# Swaps in an antibody Fv against a Clostridium FlbD family protein

The target was a flagellar FlbD family protein from Clostridium.

Target sequence: MIEATRLNGEKIYLNLIQIESMESIPETKIKMMNGDYFLVKDSVDSIIYQMKALANSVLTFKDKIR

Starting Fv, with the heavy chain (HC) and light chain (LC) each numbered sequentially: VH: EVQLVESGGGLVQPGGSLRLSCAASGFTISSKWIHWVRQAPGKGLEWVARIYPEYSYTNYADSVKGRFTISADTSKNTAYLQMNSLRAEDTAVYYCARDDPELKIFTMAYWGQGTLVTVSS VL: DIQMTQSPSSLSASVGDRVTITCRASQDIYSKLAWYQQKPGKAPKLLIYSASSLQSGVPSRFSGSGSGTDFTLTISSLQPEDFATYYCQQSESRLRTFGQGTKVEIK

Backbone model:
């Protein structure tokens, strides 16, 4: 799950595999594959960092189970 | 049909106050950016302020910060510009405009016709 | 604030001429630039967004190019209805800014 903060300060948690695209306007617009979108305070780079960290945690967990 | 109609312009003395309205029809303002842009007689365009009504999230140009307040009433589908401590340099036609983040345009694609504010003794 | 500088401030041209207007940003705005047309007594009309994307209903003789700090609006064959003032505007900053405008007069 990706954690982001709406423009009013509310937290949202998004399934990263359902994100279609992100754009800076300069707020971050997160477009979902279902057609919904969210405006968040988080930068595109900070969200990409969370995605990379999550993917790395999945790979590291698989290695430790062996 | 998307429409924006400004109202509330008029003649006001320096130091006075005035409230402009931007009545929207054909769409709901709650999830759109509403901007105010002004143009002094014979001069260029100057961006003033914007609001995202759902979150009451606002930004202001430095020239008006502390004197102007943008607001919205989603139940009336209307945005407002409260102008206080008016100066002669605030004399302009004031436009409101819609910037829809759902579209990939990311700028002001729909404009009202404007309302004139004259600040003069 | 991001300052936008247009050149020239005004120009005169004949119907059929190729017209070029430039806009320079004081810092990198990537491709976050729009062009507007304004006729006397009218609200501005969006022509180009994202530096080079043509707005719906805008004639194909209008085109935009550039990225970073230097941008160009081109009218490939000037028409009588293109008499107007043209403005660039950046959307990189929360604080939008316009160029000072370029007035195009038909000879």

Every structure and every effect on binding described here came from computation, not from experiment.

## Design 1: HC F106Y

The predicted affinity of the HC F106Y variant, set against the starting Fv, came out ahead. In CDR-H3, Phe106 had rested against target Glu23 and Ile25. Tyrosine kept that packing and added hydrogen bonds to target Glu23 and Lys29, so its hydroxyl seemed well suited to this charged spot. The swap was carried forward, although HC Pro101 lost its backbone hydrogen bond to target Lys29, and both it and HC Glu102 came away from target Tyr37.

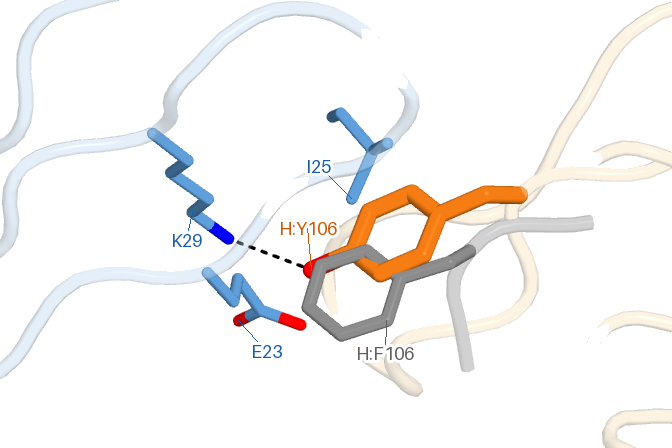
HC F106Y beside target Glu23, Ile25 and Lys29, with the old side chain in gray, the new one in orange and the target's residues in blue. Dashes in these pictures mark polar contacts in a single prediction; a bond that most other predictions lack is treated as absent in the text.

## Design 2: LC E92K

My read on LC E92K was a probable gain in predicted affinity. This CDR-L3 position only grazed target Pro26, before and after, so direct contact did not explain the result. Elsewhere, HC Pro101 recovered its backbone hydrogen bond to target Lys29 and settled against target Tyr37 and Leu39, suggesting an indirect benefit. The swap joined the running best.

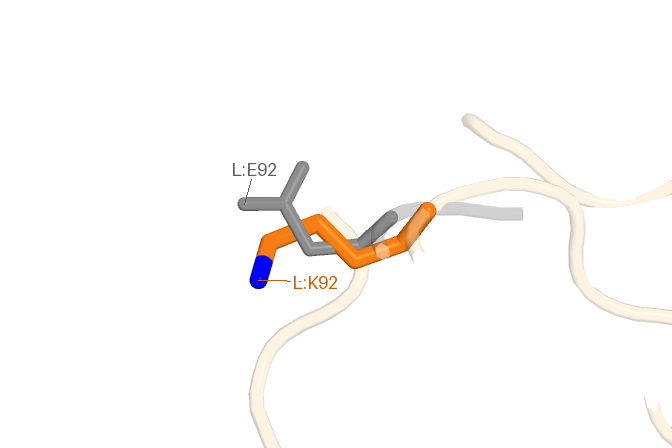
LC E92K, with no target residue near enough to be drawn.

## Design 3: HC D100A

With HC D100A, modelled binding suffered. Neither side chain made a lasting target contact from this CDR-H3 position. However, HC Pro101 lost its hold on target Lys29 and Tyr37, HC Tyr55 stopped packing against target Arg6, and HC Lys104 came near the like charge of target Lys31. I inferred that the aspartate helped arrange the loop, and it stayed.

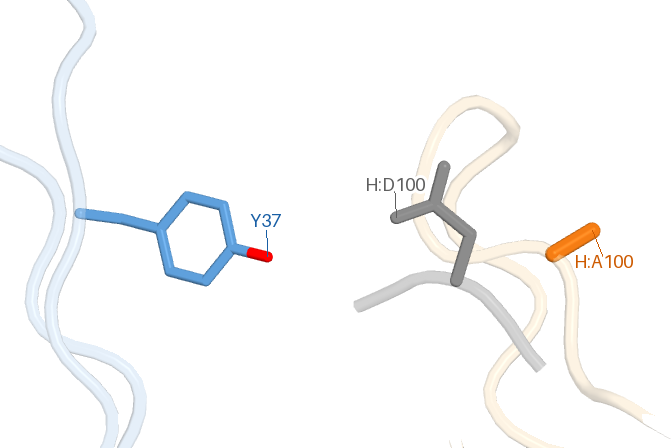
HC D100A, shown with target Tyr37.

## Design 4: LC S91D

The computed affinity of the LC S91D variant fell behind the running best. Serine and aspartate alike only brushed target Pro26 from CDR-L3, but HC Pro101 lost its contacts with target Lys29, Tyr37 and Leu39. The new charge may have disturbed CDR-H3, and the swap was dropped.

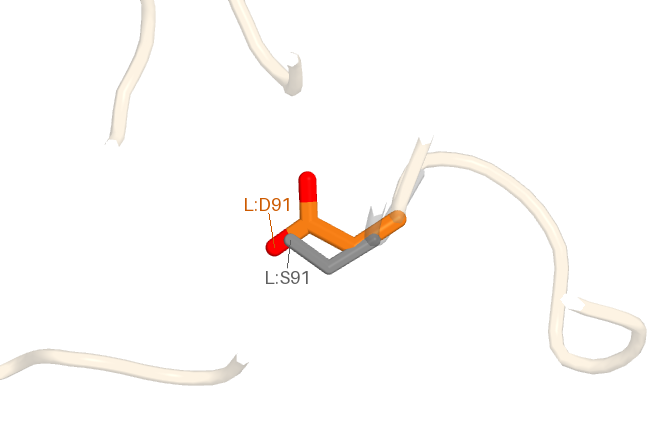
LC S91D, with no target residue within drawing distance.

## Design 5: HC D100F

I read HC D100F as a probable loss in predicted affinity. Like the aspartate, phenylalanine found no steady partner on the target. As with alanine, HC Pro101 let go of target Lys29 and Tyr37, and HC Tyr55 lost its packing against target Arg6. Similar damage from a small and a large nonpolar residue pointed to the aspartate's polar chemistry rather than its size. HC Asp100 was retained.

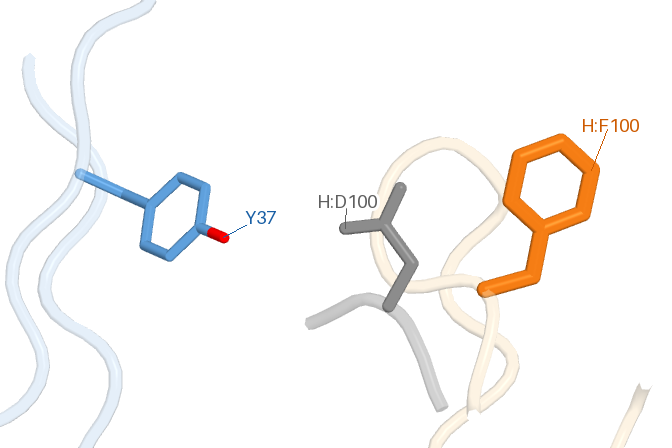
HC D100F, shown with target Tyr37.

## Design 6: HC W33F

As for HC W33F, predicted binding improved. The CDR-H1 tryptophan had lain against target Leu7 and Glu27, whereas phenylalanine met target Leu39. HC Tyr57 also gained a hydrogen bond to target Glu27. The smaller ring may have made room for that bond while keeping a hydrophobic contact of its own. This design became the running best.

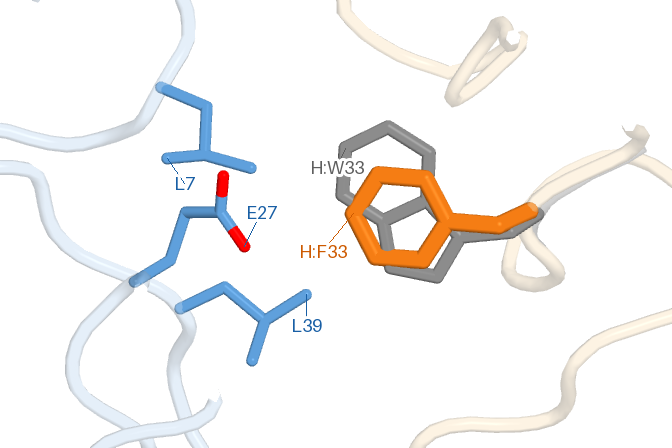
HC W33F among target Leu7, Glu27 and Leu39.

## Design 7: HC F33E

Set against the running best, the expected affinity of HC F33E came out far behind. Glutamate gave up the ring's contact with target Leu39 and made no stable replacement, and the bond from HC Tyr57 to target Glu27 disappeared. A carboxylate was probably ill suited to a patch of leucines with an acid nearby. New packing between HC Tyr55 and target Leu39 did not compensate, and HC Phe33 stayed.

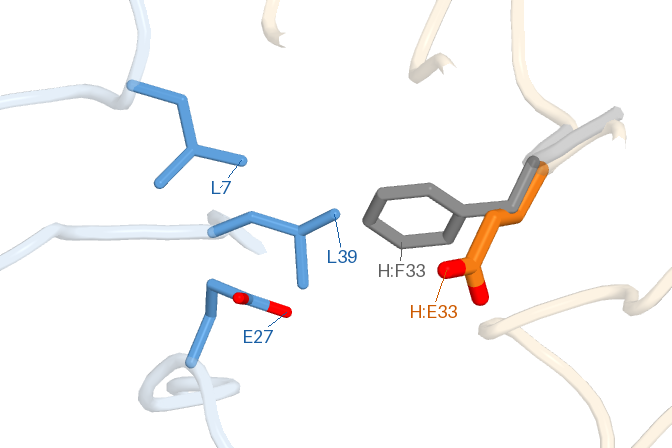
HC F33E among target Leu7, Glu27 and Leu39.

## Design 8: HC E102K

My read on HC E102K was probably no real difference in computed affinity. By this stage the CDR-H3 glutamate lay against target Tyr37 again and bonded to target Lys29 through its backbone. Lysine did both, presumably because neither contact depended on the charged tip. The running best kept glutamate.

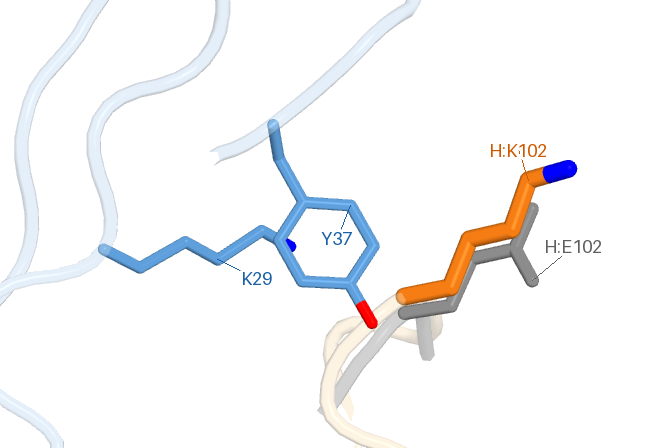
HC E102K next to target Lys29 and Tyr37.

## Design 9: HC Y55M

With HC Y55M, modelled binding improved. The CDR-H2 tyrosine had covered target Arg6, Leu7 and Asn8 and formed a hydrogen bond to that arginine. Methionine kept the packing without the bond, and LC Arg94 also lost its salt bridge to target Glu27. The contacts therefore did not explain the gain, though a flexible nonpolar chain may have fitted this surface more comfortably. The swap was carried forward.

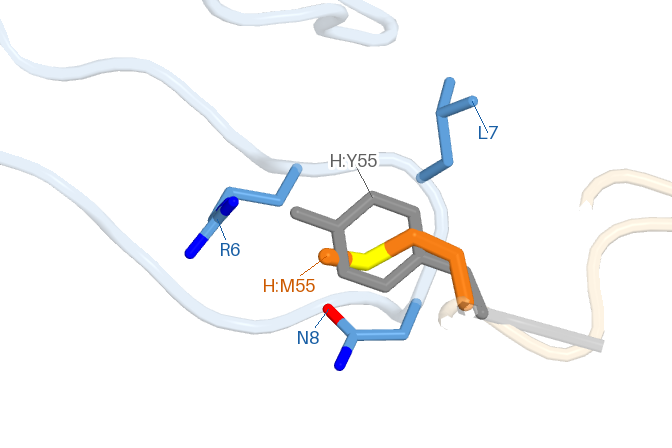
HC Y55M against target Arg6, Leu7 and Asn8.

## Design 10: HC M55N

The predicted affinity of the HC M55N variant trailed the running best. Asparagine still met target Leu7 and Asn8 but no longer reached target Arg6. It was probably too short or too polar to replace methionine, even with a new backbone hydrogen bond between HC Ser31 and target Tyr37. Methionine stayed.

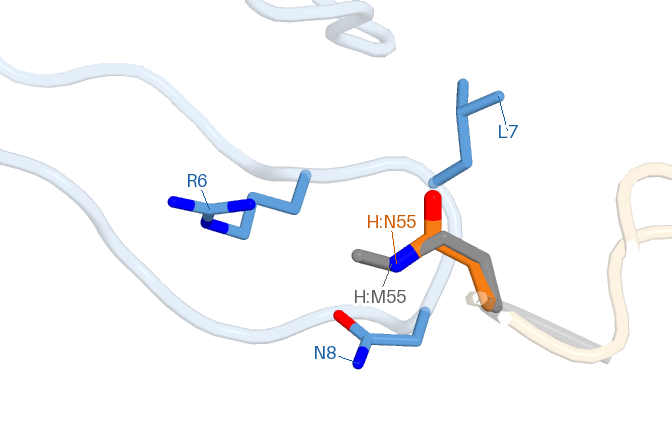
HC M55N against target Arg6, Leu7 and Asn8.

## Design 11: LC K32R

I read LC K32R as making little or no difference to predicted affinity. Arginine preserved the CDR-L1 lysine's hydrogen bond to the backbone of target Ser24 and added a salt bridge to target Glu23. The cost of taking those charges out of water may have cancelled their attraction. The swap was not taken up.

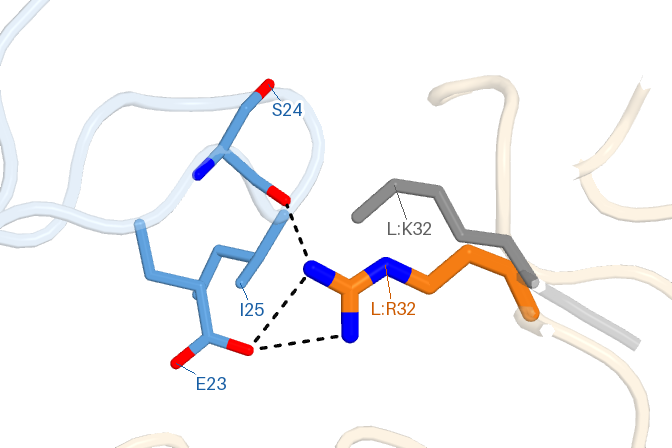
LC K32R near target Glu23, Ser24 and Ile25.

## Design 12: HC Y57A

On the matter of HC Y57A, computed binding suffered. This CDR-H2 tyrosine had leaned on target Leu7 and Glu27 and hydrogen-bonded to the latter. Alanine kept only the leucine contact, so losing the grip on the glutamate was the likely cost. Tyrosine remained.

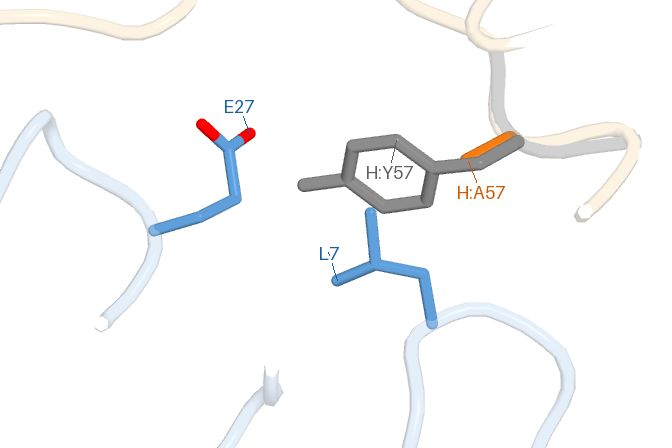
HC Y57A beside target Leu7 and Glu27.

## Design 13: HC Y52D

The modelled affinity of HC Y52D came out behind the running best. The CDR-H2 ring had spanned target Leu7 and Leu39, and aspartate hardly reached either. A short, charged side chain was presumably poor cover for these hydrophobic residues, and the swap was discarded.

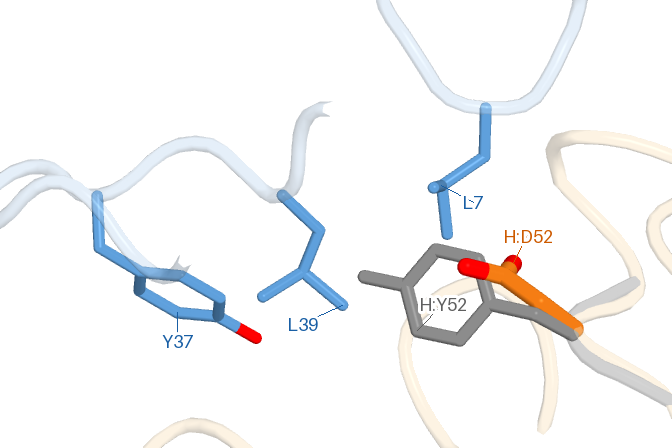
HC Y52D with target Leu7, Tyr37 and Leu39.

## Design 14: HC M55D

My read on HC M55D was a likely loss in computed affinity. Like asparagine, aspartate kept target Leu7 and Asn8 but lost methionine's packing against target Arg6. HC Glu54 gained a salt bridge to that arginine without rescuing the design. Both short polar replacements suggested that reach and nonpolar surface mattered here, and HC Met55 was retained.

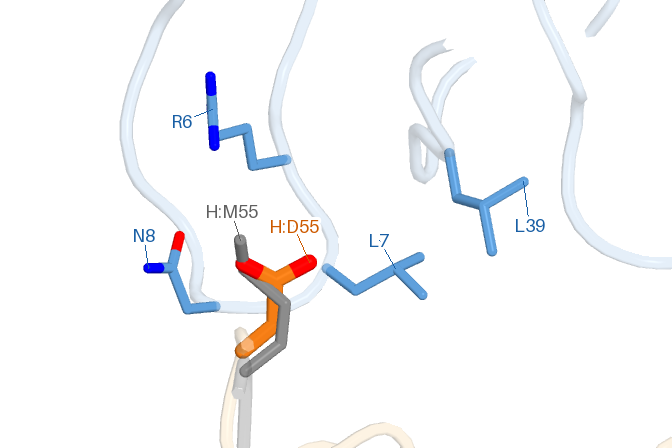
HC M55D with target Arg6, Leu7, Asn8 and Leu39.

## Design 15: HC Y57P

With HC Y57P, predicted binding weakened. Proline, like alanine, touched target Leu7 but lost both the packing and the hydrogen bond with target Glu27. HC Phe33 picked up contact with that glutamate, which apparently could not substitute for the tyrosine. The running best was unchanged.

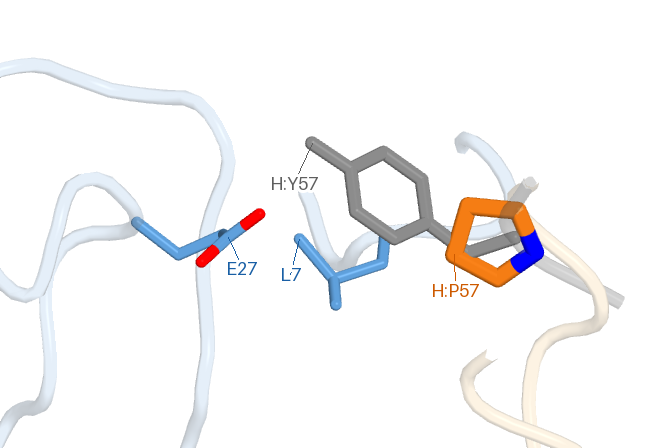
HC Y57P beside target Leu7 and Glu27.

## Design 16: LC S93T

The expected affinity of the LC S93T variant came out even with the running best. Both residues merely skimmed target Pro26 from CDR-L3, so the extra methyl group seemed to have little to engage. Serine stayed.

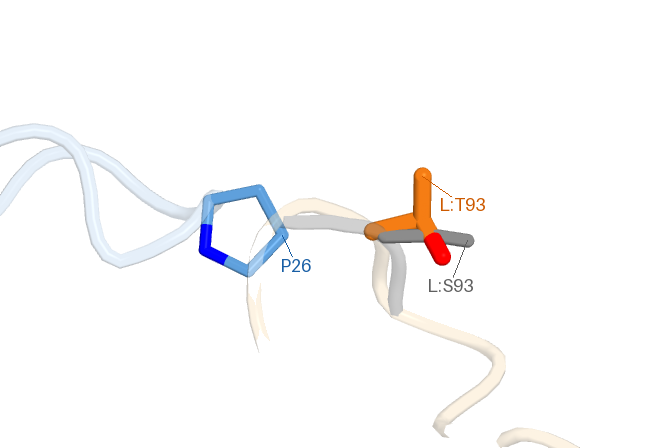
LC S93T near target Pro26.

## Design 17: HC P101D

I read HC P101D as a large loss in predicted affinity. Proline had sat against target Tyr37 and Leu39, with a backbone hydrogen bond to target Lys29, whereas aspartate made only glancing contact with that lysine. The damage spread along CDR-H3: HC Glu102 lost target Lys29 and Tyr37, and HC Lys104 lost a salt bridge to target Glu23. Proline probably supplied both a nonpolar surface and a constraint on loop shape, and it was kept.

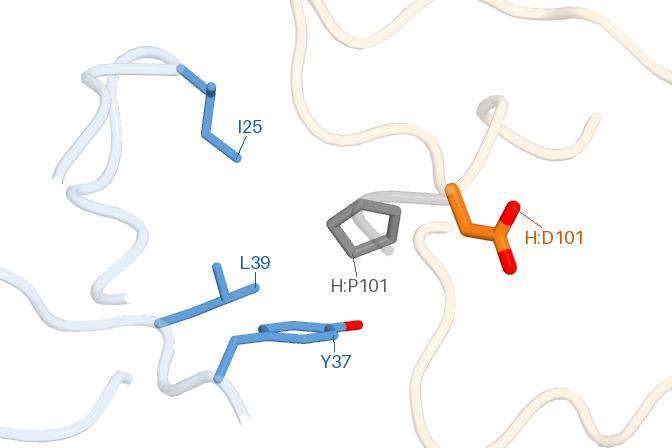
HC P101D with target Ile25, Tyr37 and Leu39.

## The final design and what the target favored

The overall best was design 9, which carried HC W33F + HC Y55M + HC F106Y + LC E92K. Its predicted binding was far better than that of the starting Fv, and its interface was modelled with confidence.

Final Fv: VH: EVQLVESGGGLVQPGGSLRLSCAASGFTISSKFIHWVRQAPGKGLEWVARIYPEMSYTNYADSVKGRFTISADTSKNTAYLQMNSLRAEDTAVYYCARDDPELKIYTMAYWGQGTLVTVSS VL: DIQMTQSPSSLSASVGDRVTITCRASQDIYSKLAWYQQKPGKAPKLLIYSASSLQSGVPSRFSGSGSGTDFTLTISSLQPEDFATYYCQQSKSRLRTFGQGTKVEIK

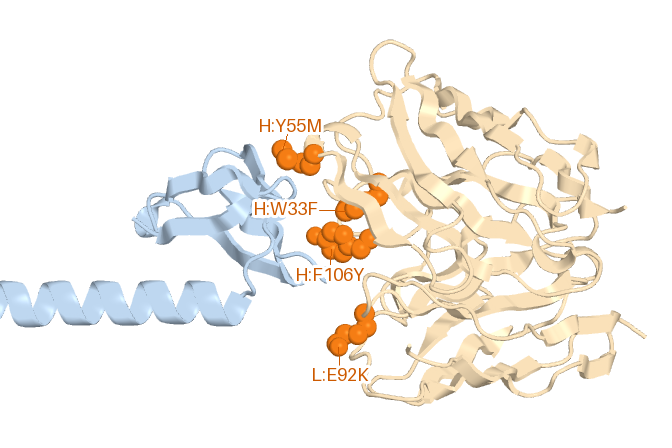
The whole final complex, with the target in pale blue, the binder in pale orange and the side chains that differ from the start as orange spheres.

The predictions favored hydrophobic cover for target Leu7 and Leu39, with phenylalanine at HC 33 and tyrosine at HC 52, and a long nonpolar methionine at HC 55 reaching target Arg6. Beside the target's charges they favored tyrosines that could both pack and hydrogen-bond: HC 57 at target Glu27, and HC 106 at target Glu23 and Lys29. CDR-H3 fared best with Pro101 against target Tyr37 and Leu39, and with HC Asp100 apparently supporting the loop.

Salt bridges from HC Arg50 to target Glu27 and from HC Lys104 to target Glu23 were also present, as was LC Arg94 against target Pro26, though none of these was swapped. Lysine was preferred to glutamate at LC 92, while HC 102, LC 32 and LC 93 tolerated the swaps tried without gain. The predictions argued against acids at HC 33, 52, 55 and 101 or LC 91, short side chains at HC 55 and 57, and nonpolar replacements for HC Asp100.